The target is a DUF218 domain-containing protein from Actinomycetaceae, or possibly one domain of it. Its site combines a strand with neighbouring helices and loops, and the binder is a 124-residue nanobody. All structures and outcomes here are computed, and none has been measured in an assay.

Target sequence: MTAIVVLGAGLRGTSPSPVLARRLDSAISLWNRRGKKDVLILSGGQGPDEKISEAAAMARYAVARGIHPAFLILEAESTSTEENLRFSSALLPTADKKIFLVTSTFHLPRALAWAKAVGLDATGVGASAPPLSFVKWTLREVAALIITLPKILRAQPNFPIRPD

Starting binder: QVQLVESGGGLVQTGDSLRLSCAASGRLSRFLYLGWFRQAPGKERELVAAIAGFDDSTYYADFAKGRFTISRDNAKNMLYLRMSSLKPEDTAVYYCAAGTGGRDFTSAEEYDYWGQGTQVTVSS

A model of the two together, with the target as the first chain:
């Protein structure tokens, strides 16, 4: 059994943003192709401007598209990529650290770096983005990687880190 | 961590109604399921009702269908169980519970947070 971990992104109201919806569509497609048996860990807390957690919004989206709640696990406390991966690792249904990590293609490098740093064996699954969104998000990811790289290199598996 | 505190239990007569409340110290929307369980003396803890934290979908044990109603108020972080047509066999300690996993939301093992319980006693 392999867990599919889906990283949150912004919301529009209580619904996934277009970026987040594409991540969810990719995860649902993967879940279907793998025989509708994997656990989906929906990882994303509630930002200051959000009315619900991203995990809750993702759960509503997935259920509306035919995924029974029995396959869902919500990780709704994270506020950073490090916390997404660290808290999701603690929610894995088995001791096996192998996961599929679903996020936007522009975010994969940093997400996979954090996954490795926290001790996960992740296979990346990139969701597409519109061309203008891709450029914007890619520039943000470069900046974020520069800022967070020292933390990633010092990170230890299974230890909580409180990024702010 | 989230704290859950039940209230509203007590001694009632057969046929009475009673409303249990559960106050949460955190946001209910972080949970996949919120539930009420009960445990009668000498028996295992069993699900009474559950409600999805994200959209209000509900589930009821067979003994609760038609008599009990689970509901919640996200603004107040409150979970409720309205029990009507109470019977002596409903006598138990009632627990509020919350969980982030959903593989078997009818199993107590899937719930991470629990209240300390409130006694409901239904006399003949």

Residues are numbered sequentially along each chain, without an antibody scheme.

In the starting model, the binder's CDR1 loop sets Arg27 against target Gln46, Arg30 against target Glu77, Leu32 against target Leu72 and Leu74, and Tyr33 against target Pro69. Phe54 in CDR2 lies on a target helix. In CDR3, Thr100, Gly102 and Arg103 make backbone hydrogen bonds along the target strand and the helix end just before it. Each trial changes the running best, which is initially this design.

What does phenylalanine in place of Leu32 do to binding?

Prediction: It enhances binding, and the variant becomes the running best. The ring keeps leucine's contacts with target Leu72 and Leu74 and also reaches target Pro69, while binder Tyr33 loses its packing on that proline. The larger side chain probably covers this hydrophobic patch more fully.

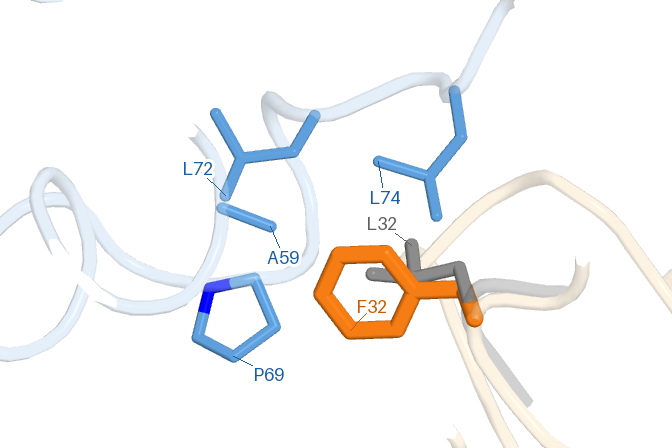
Phenylalanine (orange) in place of Leu32 (gray), with target Ala59, Pro69, Leu72 and Leu74 in blue. Throughout, dashed lines are the polar contacts of just the one model drawn; some don't hold up in repeat predictions, and the text doesn't count them.

Where does phenylalanine in place of Tyr33 land relative to the running best?

Prediction: Below it. Tyr33 now only grazes target Pro69, yet without its hydroxyl the binder cannot be placed reliably. That faint contact does not explain the loss.

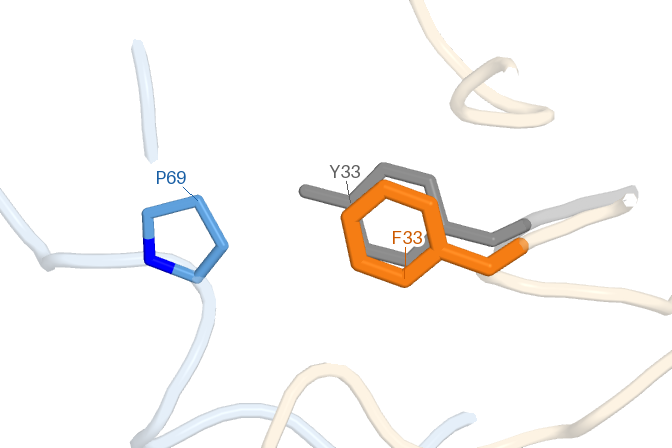
Phenylalanine in place of Tyr33, with target Pro69.

Is the nanobody a worse binder with phenylalanine in place of Thr100?

Prediction: Yes, far worse. Thr100 in CDR3 pairs its backbone with that of target Leu74, whereas the variant finds no dependable binding position. A bulky ring may not fit where the chains run so close.

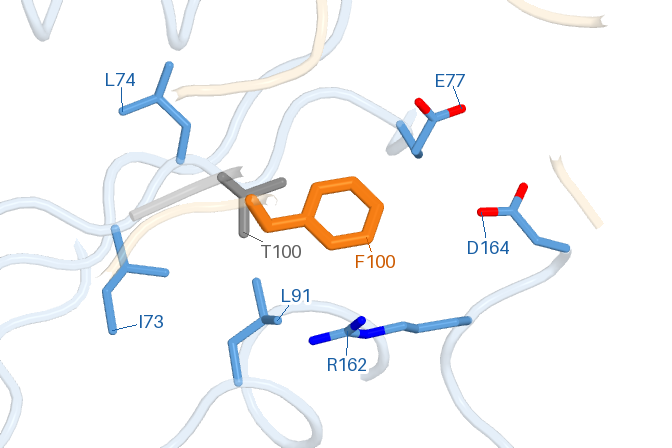
Phenylalanine in place of Thr100, with target residues including Ile73, Leu74 and Leu91.

Is asparagine in place of Gly102 tolerated without loss of affinity?

Prediction: No, much affinity is lost. Gly102 in CDR3 hydrogen-bonds to the backbone of target Ala70 and Leu72, and with asparagine the docking becomes uncertain. Glycine's lack of a side chain may be what permits this close approach.

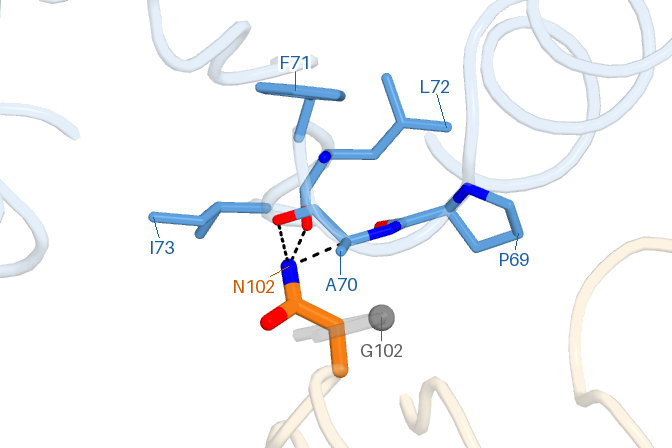
Asparagine in place of Gly102, with target Pro69 through Ile73.

Would you expect aspartate in place of Gly102 to loosen the binder's hold?

Prediction: Yes, greatly. No trustworthy arrangement replaces glycine's bonds to target Ala70 and Leu72. Aspartate is about the size of asparagine and plausibly meets the same shortage of room.

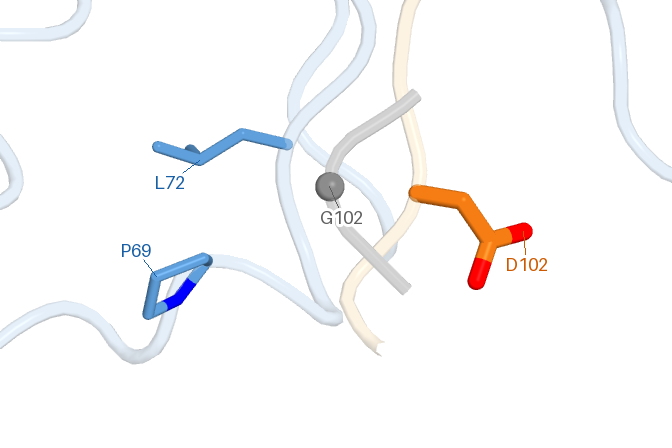
Aspartate in place of Gly102, overlaid on the earlier design's pose, with target Pro69 and Leu72.

How does tryptophan in place of Gly102 affect binding?

Prediction: It impairs binding severely. The largest side chain now occupies the point where glycine meets the target backbone, and the binder has no clear placement. Crowding is again a likely cause.

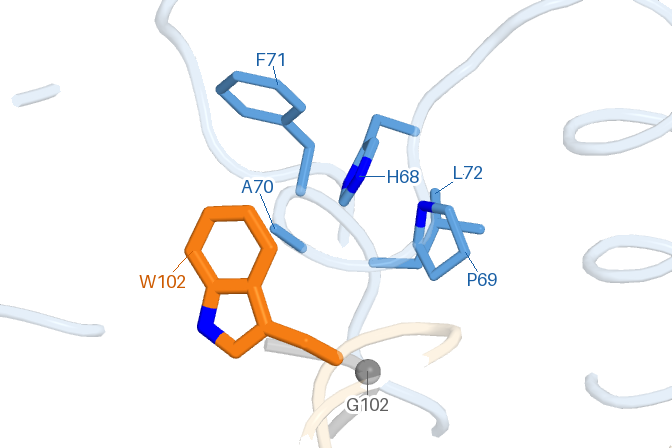
Tryptophan in place of Gly102, overlaid on the earlier design's pose, with target His68 through Leu72.

Where does lysine in place of Gly102 stand against the running best?

Prediction: Far below it. The pairing with target Ala70 and Leu72 again gives way to an uncertain complex. Neutral, acidic, aromatic and basic replacements all fare badly, which suggests a need for glycine's small size or backbone freedom.

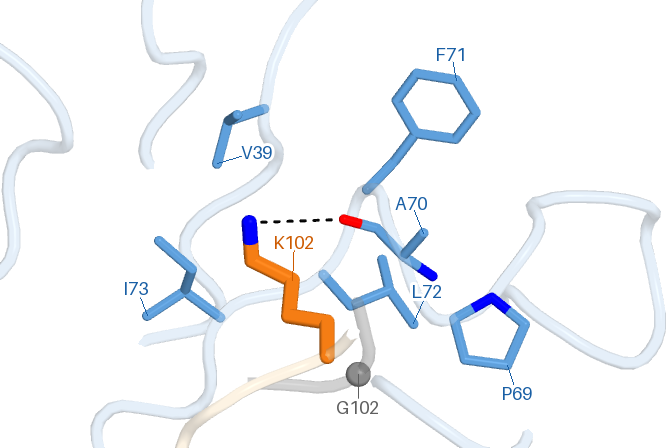
Lysine in place of Gly102, with target Val39 and Pro69 through Ile73.

Does the nanobody bind worse with isoleucine in place of Thr100?

Prediction: No, it binds far better, and the change joins Phe32 in the running best. Isoleucine keeps the backbone bond to target Leu74 and adds packing against target Ile73 and Leu91. Elsewhere, binder Ser29 gains a hydrogen bond to the backbone of target Ser53. Isoleucine branches near the backbone as threonine does, a shape that suits strands, but is wholly nonpolar. It probably fits a hydrophobic surface that phenylalanine's ring cannot.

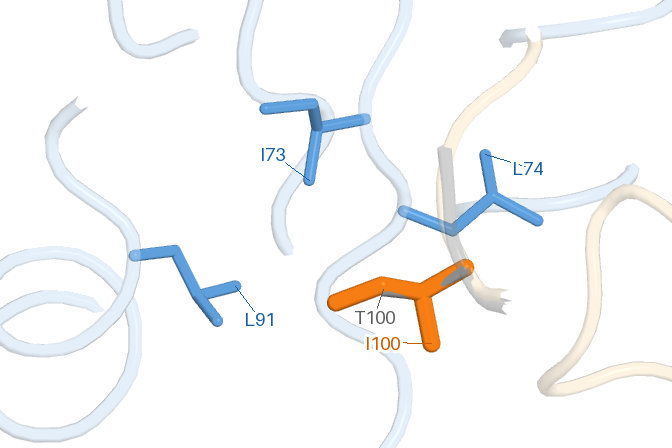
Isoleucine in place of Thr100, with target Ile73, Leu74 and Leu91.

Can the binder take valine in place of Phe54 without losing affinity?

Prediction: No, affinity falls sharply. Phe54 in CDR2 spreads over target Ala56, Ala59, Arg60 and Val63, and its backbone hydrogen-bonds to that arginine. The valine variant does not dock convincingly, perhaps because so short a side chain cannot span the helix face.

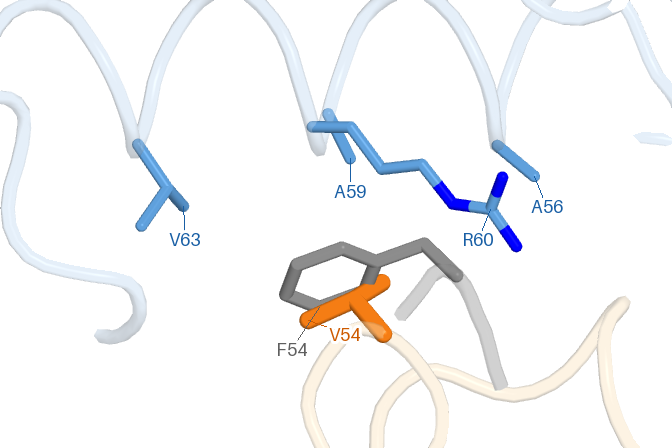
Valine in place of Phe54, with target Ala56, Ala59, Arg60 and Val63.

Would isoleucine in place of Phe54 loosen the hold on the target?

Prediction: Yes, though less than valine does. Isoleucine still touches target Ala56 and Ala59 and keeps the hydrogen bond to target Arg60, but loses the packing against target Arg60 and Val63. Reach appears to matter here as well as hydrophobicity.

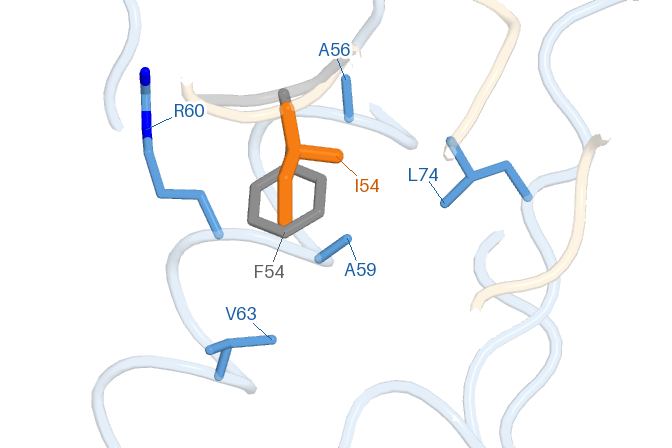
Isoleucine in place of Phe54, with target Ala56, Ala59, Arg60, Val63 and Leu74.

What happens to binding with leucine in place of Phe32, leucine in place of Ala52 and isoleucine in place of Phe54?

Prediction: It is strongly impaired. The binder gives up the ring on target Pro69, Leu72 and Leu74 along with the ring on the target helix, and its position becomes doubtful. Binder Ala52 has no steady contact to lose. Ile54 is unfavorable alone, but each change's share here is unknown.

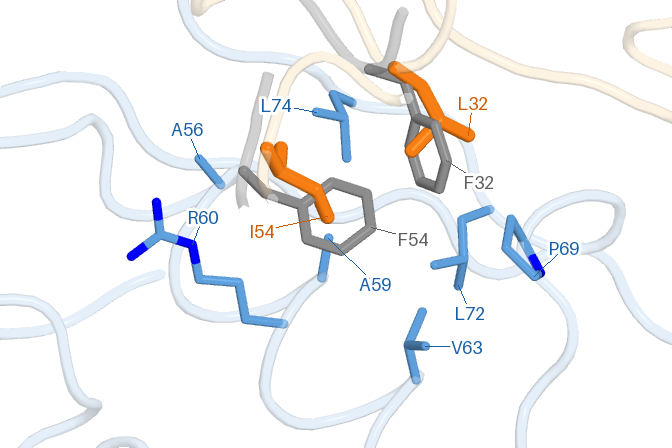
Isoleucine in place of Phe54 and leucine in place of Phe32, with target residues including Arg60, Val63, Pro69 and Leu72.

Where does the design land with proline in place of Arg27, asparagine in place of Phe32 and alanine in place of Gly101?

Prediction: Far below the running best. Beforehand, Arg27 rests on target Gln46 and bonds to its backbone, Phe32 covers the hydrophobic patch, and Gly101 brushes target Leu72 and Ile73. Afterwards no reliable complex emerges. A lost hydrogen bond, a polar group on a greasy surface or a crowded CDR3 could each contribute.

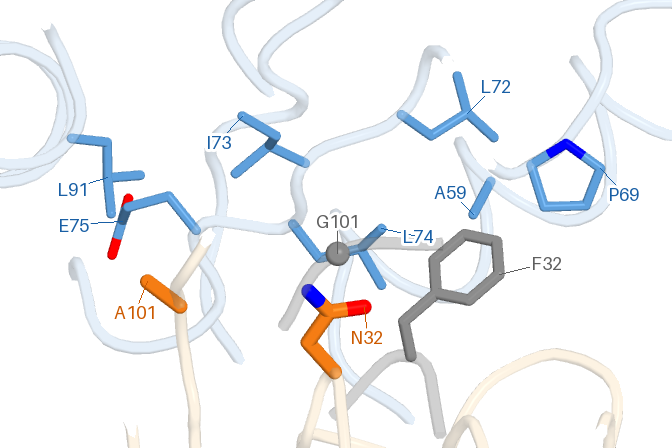
Asparagine in place of Phe32 and alanine in place of Gly101, with target residues including Pro69, Leu72, Ile73 and Leu74.

Is binding worse with phenylalanine in place of Ser29, arginine in place of Phe31 and valine in place of Tyr33?

Prediction: Yes, much worse. Ser29 hydrogen-bonds to target Gln46 and Ser53 and sits against target Ile52, while binder Phe31 and Tyr33 only skim target Leu74 and Pro69, respectively. The altered CDR1 leaves the docking unresolved. Losing serine's hydroxyl is a plausible cause, though it is not tested alone.

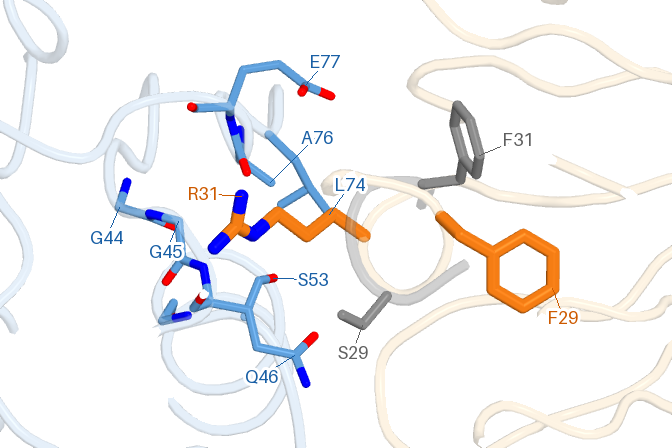
Arginine in place of Phe31 and phenylalanine in place of Ser29, overlaid on the earlier design's pose, with target residues including Gln46, Ser53 and Leu74.

Is affinity preserved with valine in place of Arg30?

Prediction: No, it drops steeply. Arg30 in CDR1 lies against target Glu77 and forms a salt bridge with it. Valine is short and uncharged, which probably explains why the variant has no secure placement.

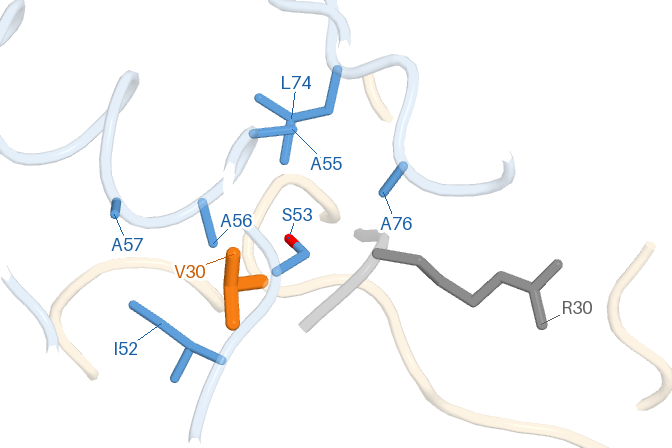
Valine in place of Arg30, overlaid on the earlier design's pose, with target residues including Ile52, Ser53, Leu74 and Ala76.

Would you expect leucine in place of Ala52 to weaken the binder's grip?

Prediction: Yes, by a wide margin. Neither side chain makes steady contact with the target from this CDR2 position. However, binder Phe54 loses touch with target Val63, while binder Arg103 gains packing against target Ala70. The extra bulk may act indirectly by disturbing the loop that presents Phe54.

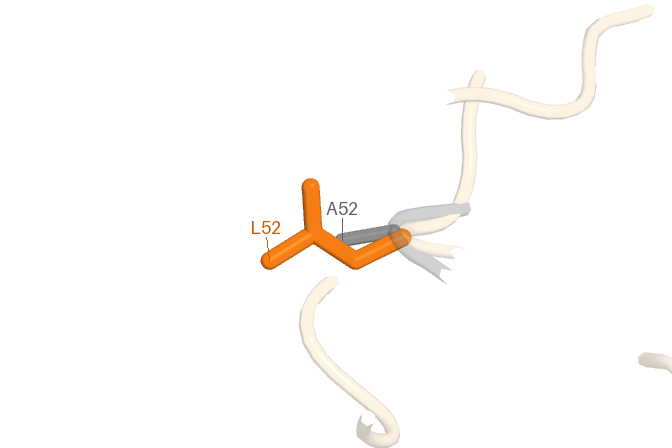
Leucine in place of Ala52, with no target residue near enough to draw.

What do leucine in place of Phe32, threonine in place of Gly99 and arginine in place of Glu110 do to binding?

Prediction: Together they enhance it, and all three enter the running best alongside Ile100. Leu32 keeps the contacts with target Leu72 and Leu74, while binder Tyr33 takes back target Pro69. Binder Arg103 gains packing against target Ala70, although binder Gly102 loses its bond to that residue. Positions 99 and 110 in CDR3 have no steady target contact before or after, so the contacts do not clearly explain the gain. Loop shape or charge may play a part, but no single change can be credited.

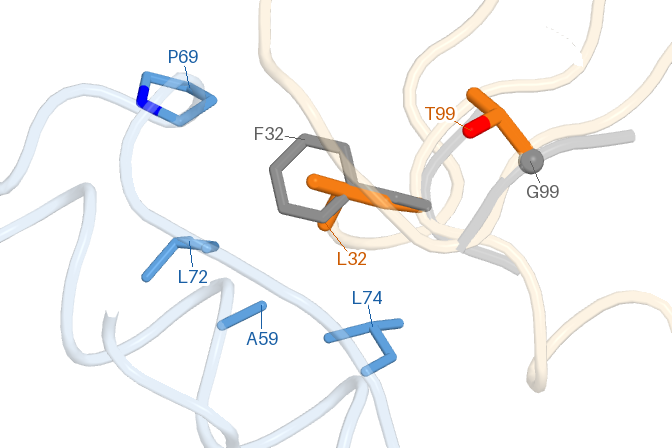
Leucine in place of Phe32 and threonine in place of Gly99, with target Ala59, Pro69, Leu72 and Leu74.

Where do isoleucine in place of Leu32, glutamate in place of Tyr33 and serine in place of Arg103 leave the design?

Prediction: Far below the running best. All three original residues press against the target: Leu32 on target Leu72 and Leu74, Tyr33 on target Pro69, and Arg103 on target Ala70. The variant cannot be positioned with confidence. Reshaped packing and a new charge beside nonpolar residues may both be costly.

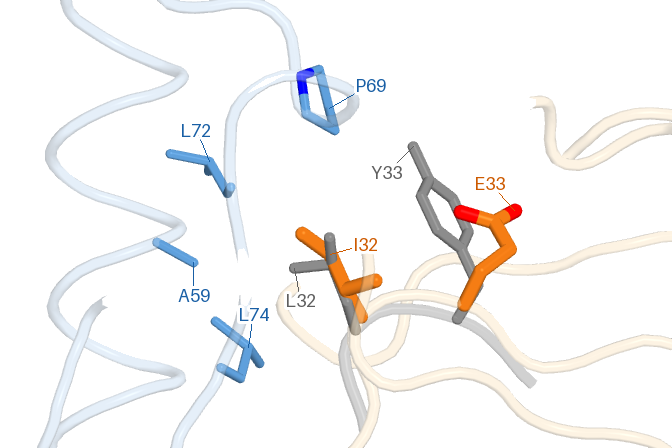
Isoleucine in place of Leu32 and glutamate in place of Tyr33, with target Ala59, Pro69, Leu72 and Leu74.

Is this a worse binder with tyrosine in place of Arg27, leucine in place of Ser29 and tyrosine in place of Phe54?

Prediction: Yes, far worse. The binder shifts on the target. Tyr27 keeps the contact with target Gln46 and adds target Ser53, and Tyr54 covers target Ala59, Arg60 and Val63 as phenylalanine does. Leu29 retains the packing on target Ile52 and its own backbone bond to target Ser53, but lacks serine's side-chain bonds to target Gln46 and Ser53. That loss may matter, though the changes are not separated.

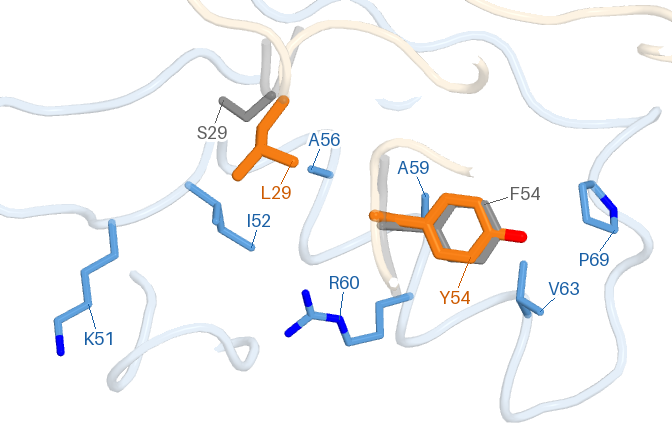
Tyrosine in place of Phe54 and leucine in place of Ser29, with target residues including Ile52, Ala59, Arg60 and Val63.

The best design overall carries threonine in place of Gly99, isoleucine in place of Thr100 and arginine in place of Glu110, with position 32 back at leucine. It is predicted to bind far better than the start, and its interface is modelled with confidence.

Final binder: QVQLVESGGGLVQTGDSLRLSCAASGRLSRFLYLGWFRQAPGKERELVAAIAGFDDSTYYADFAKGRFTISRDNAKNMLYLRMSSLKPEDTAVYYCAATIGGRDFTSAERYDYWGQGTQVTVSS

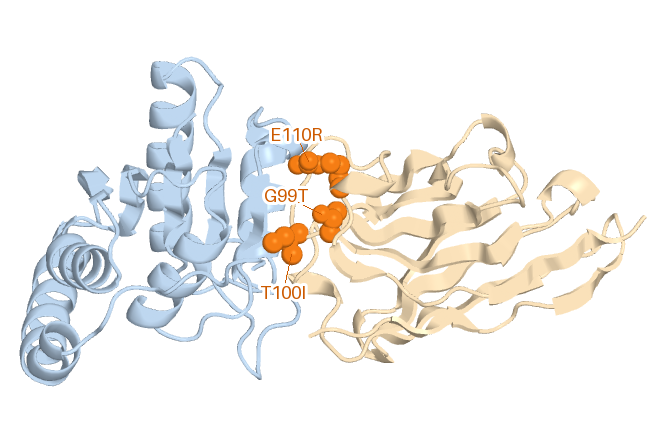
The final complex, with the target in pale blue, the binder in pale orange and side chains that differ from the start as orange spheres.

What does this target want from a binder?

Along the target strand, the predictions favor a CDR3 that pairs backbone to backbone, with a branched, nonpolar isoleucine at 100 to meet target Ile73 and Leu91, and glycine at 102. On the target helix they favor phenylalanine at binder position 54, with a small alanine nearby at 52.

In CDR1, they favor Arg30 for its salt bridge to target Glu77, leucine or phenylalanine at 32 over target Leu72 and Leu74, and tyrosine at 33 beside target Pro69. The binder's hydrogen-bonding Ser29 and its Thr99 and Arg110 also look useful, though the evidence comes only from combined changes.

The predictions argue against adding a side chain at binder position 102, placing a ring at 100, shortening 54, enlarging 52, or removing the charge at 30 or the hydroxyl at 33.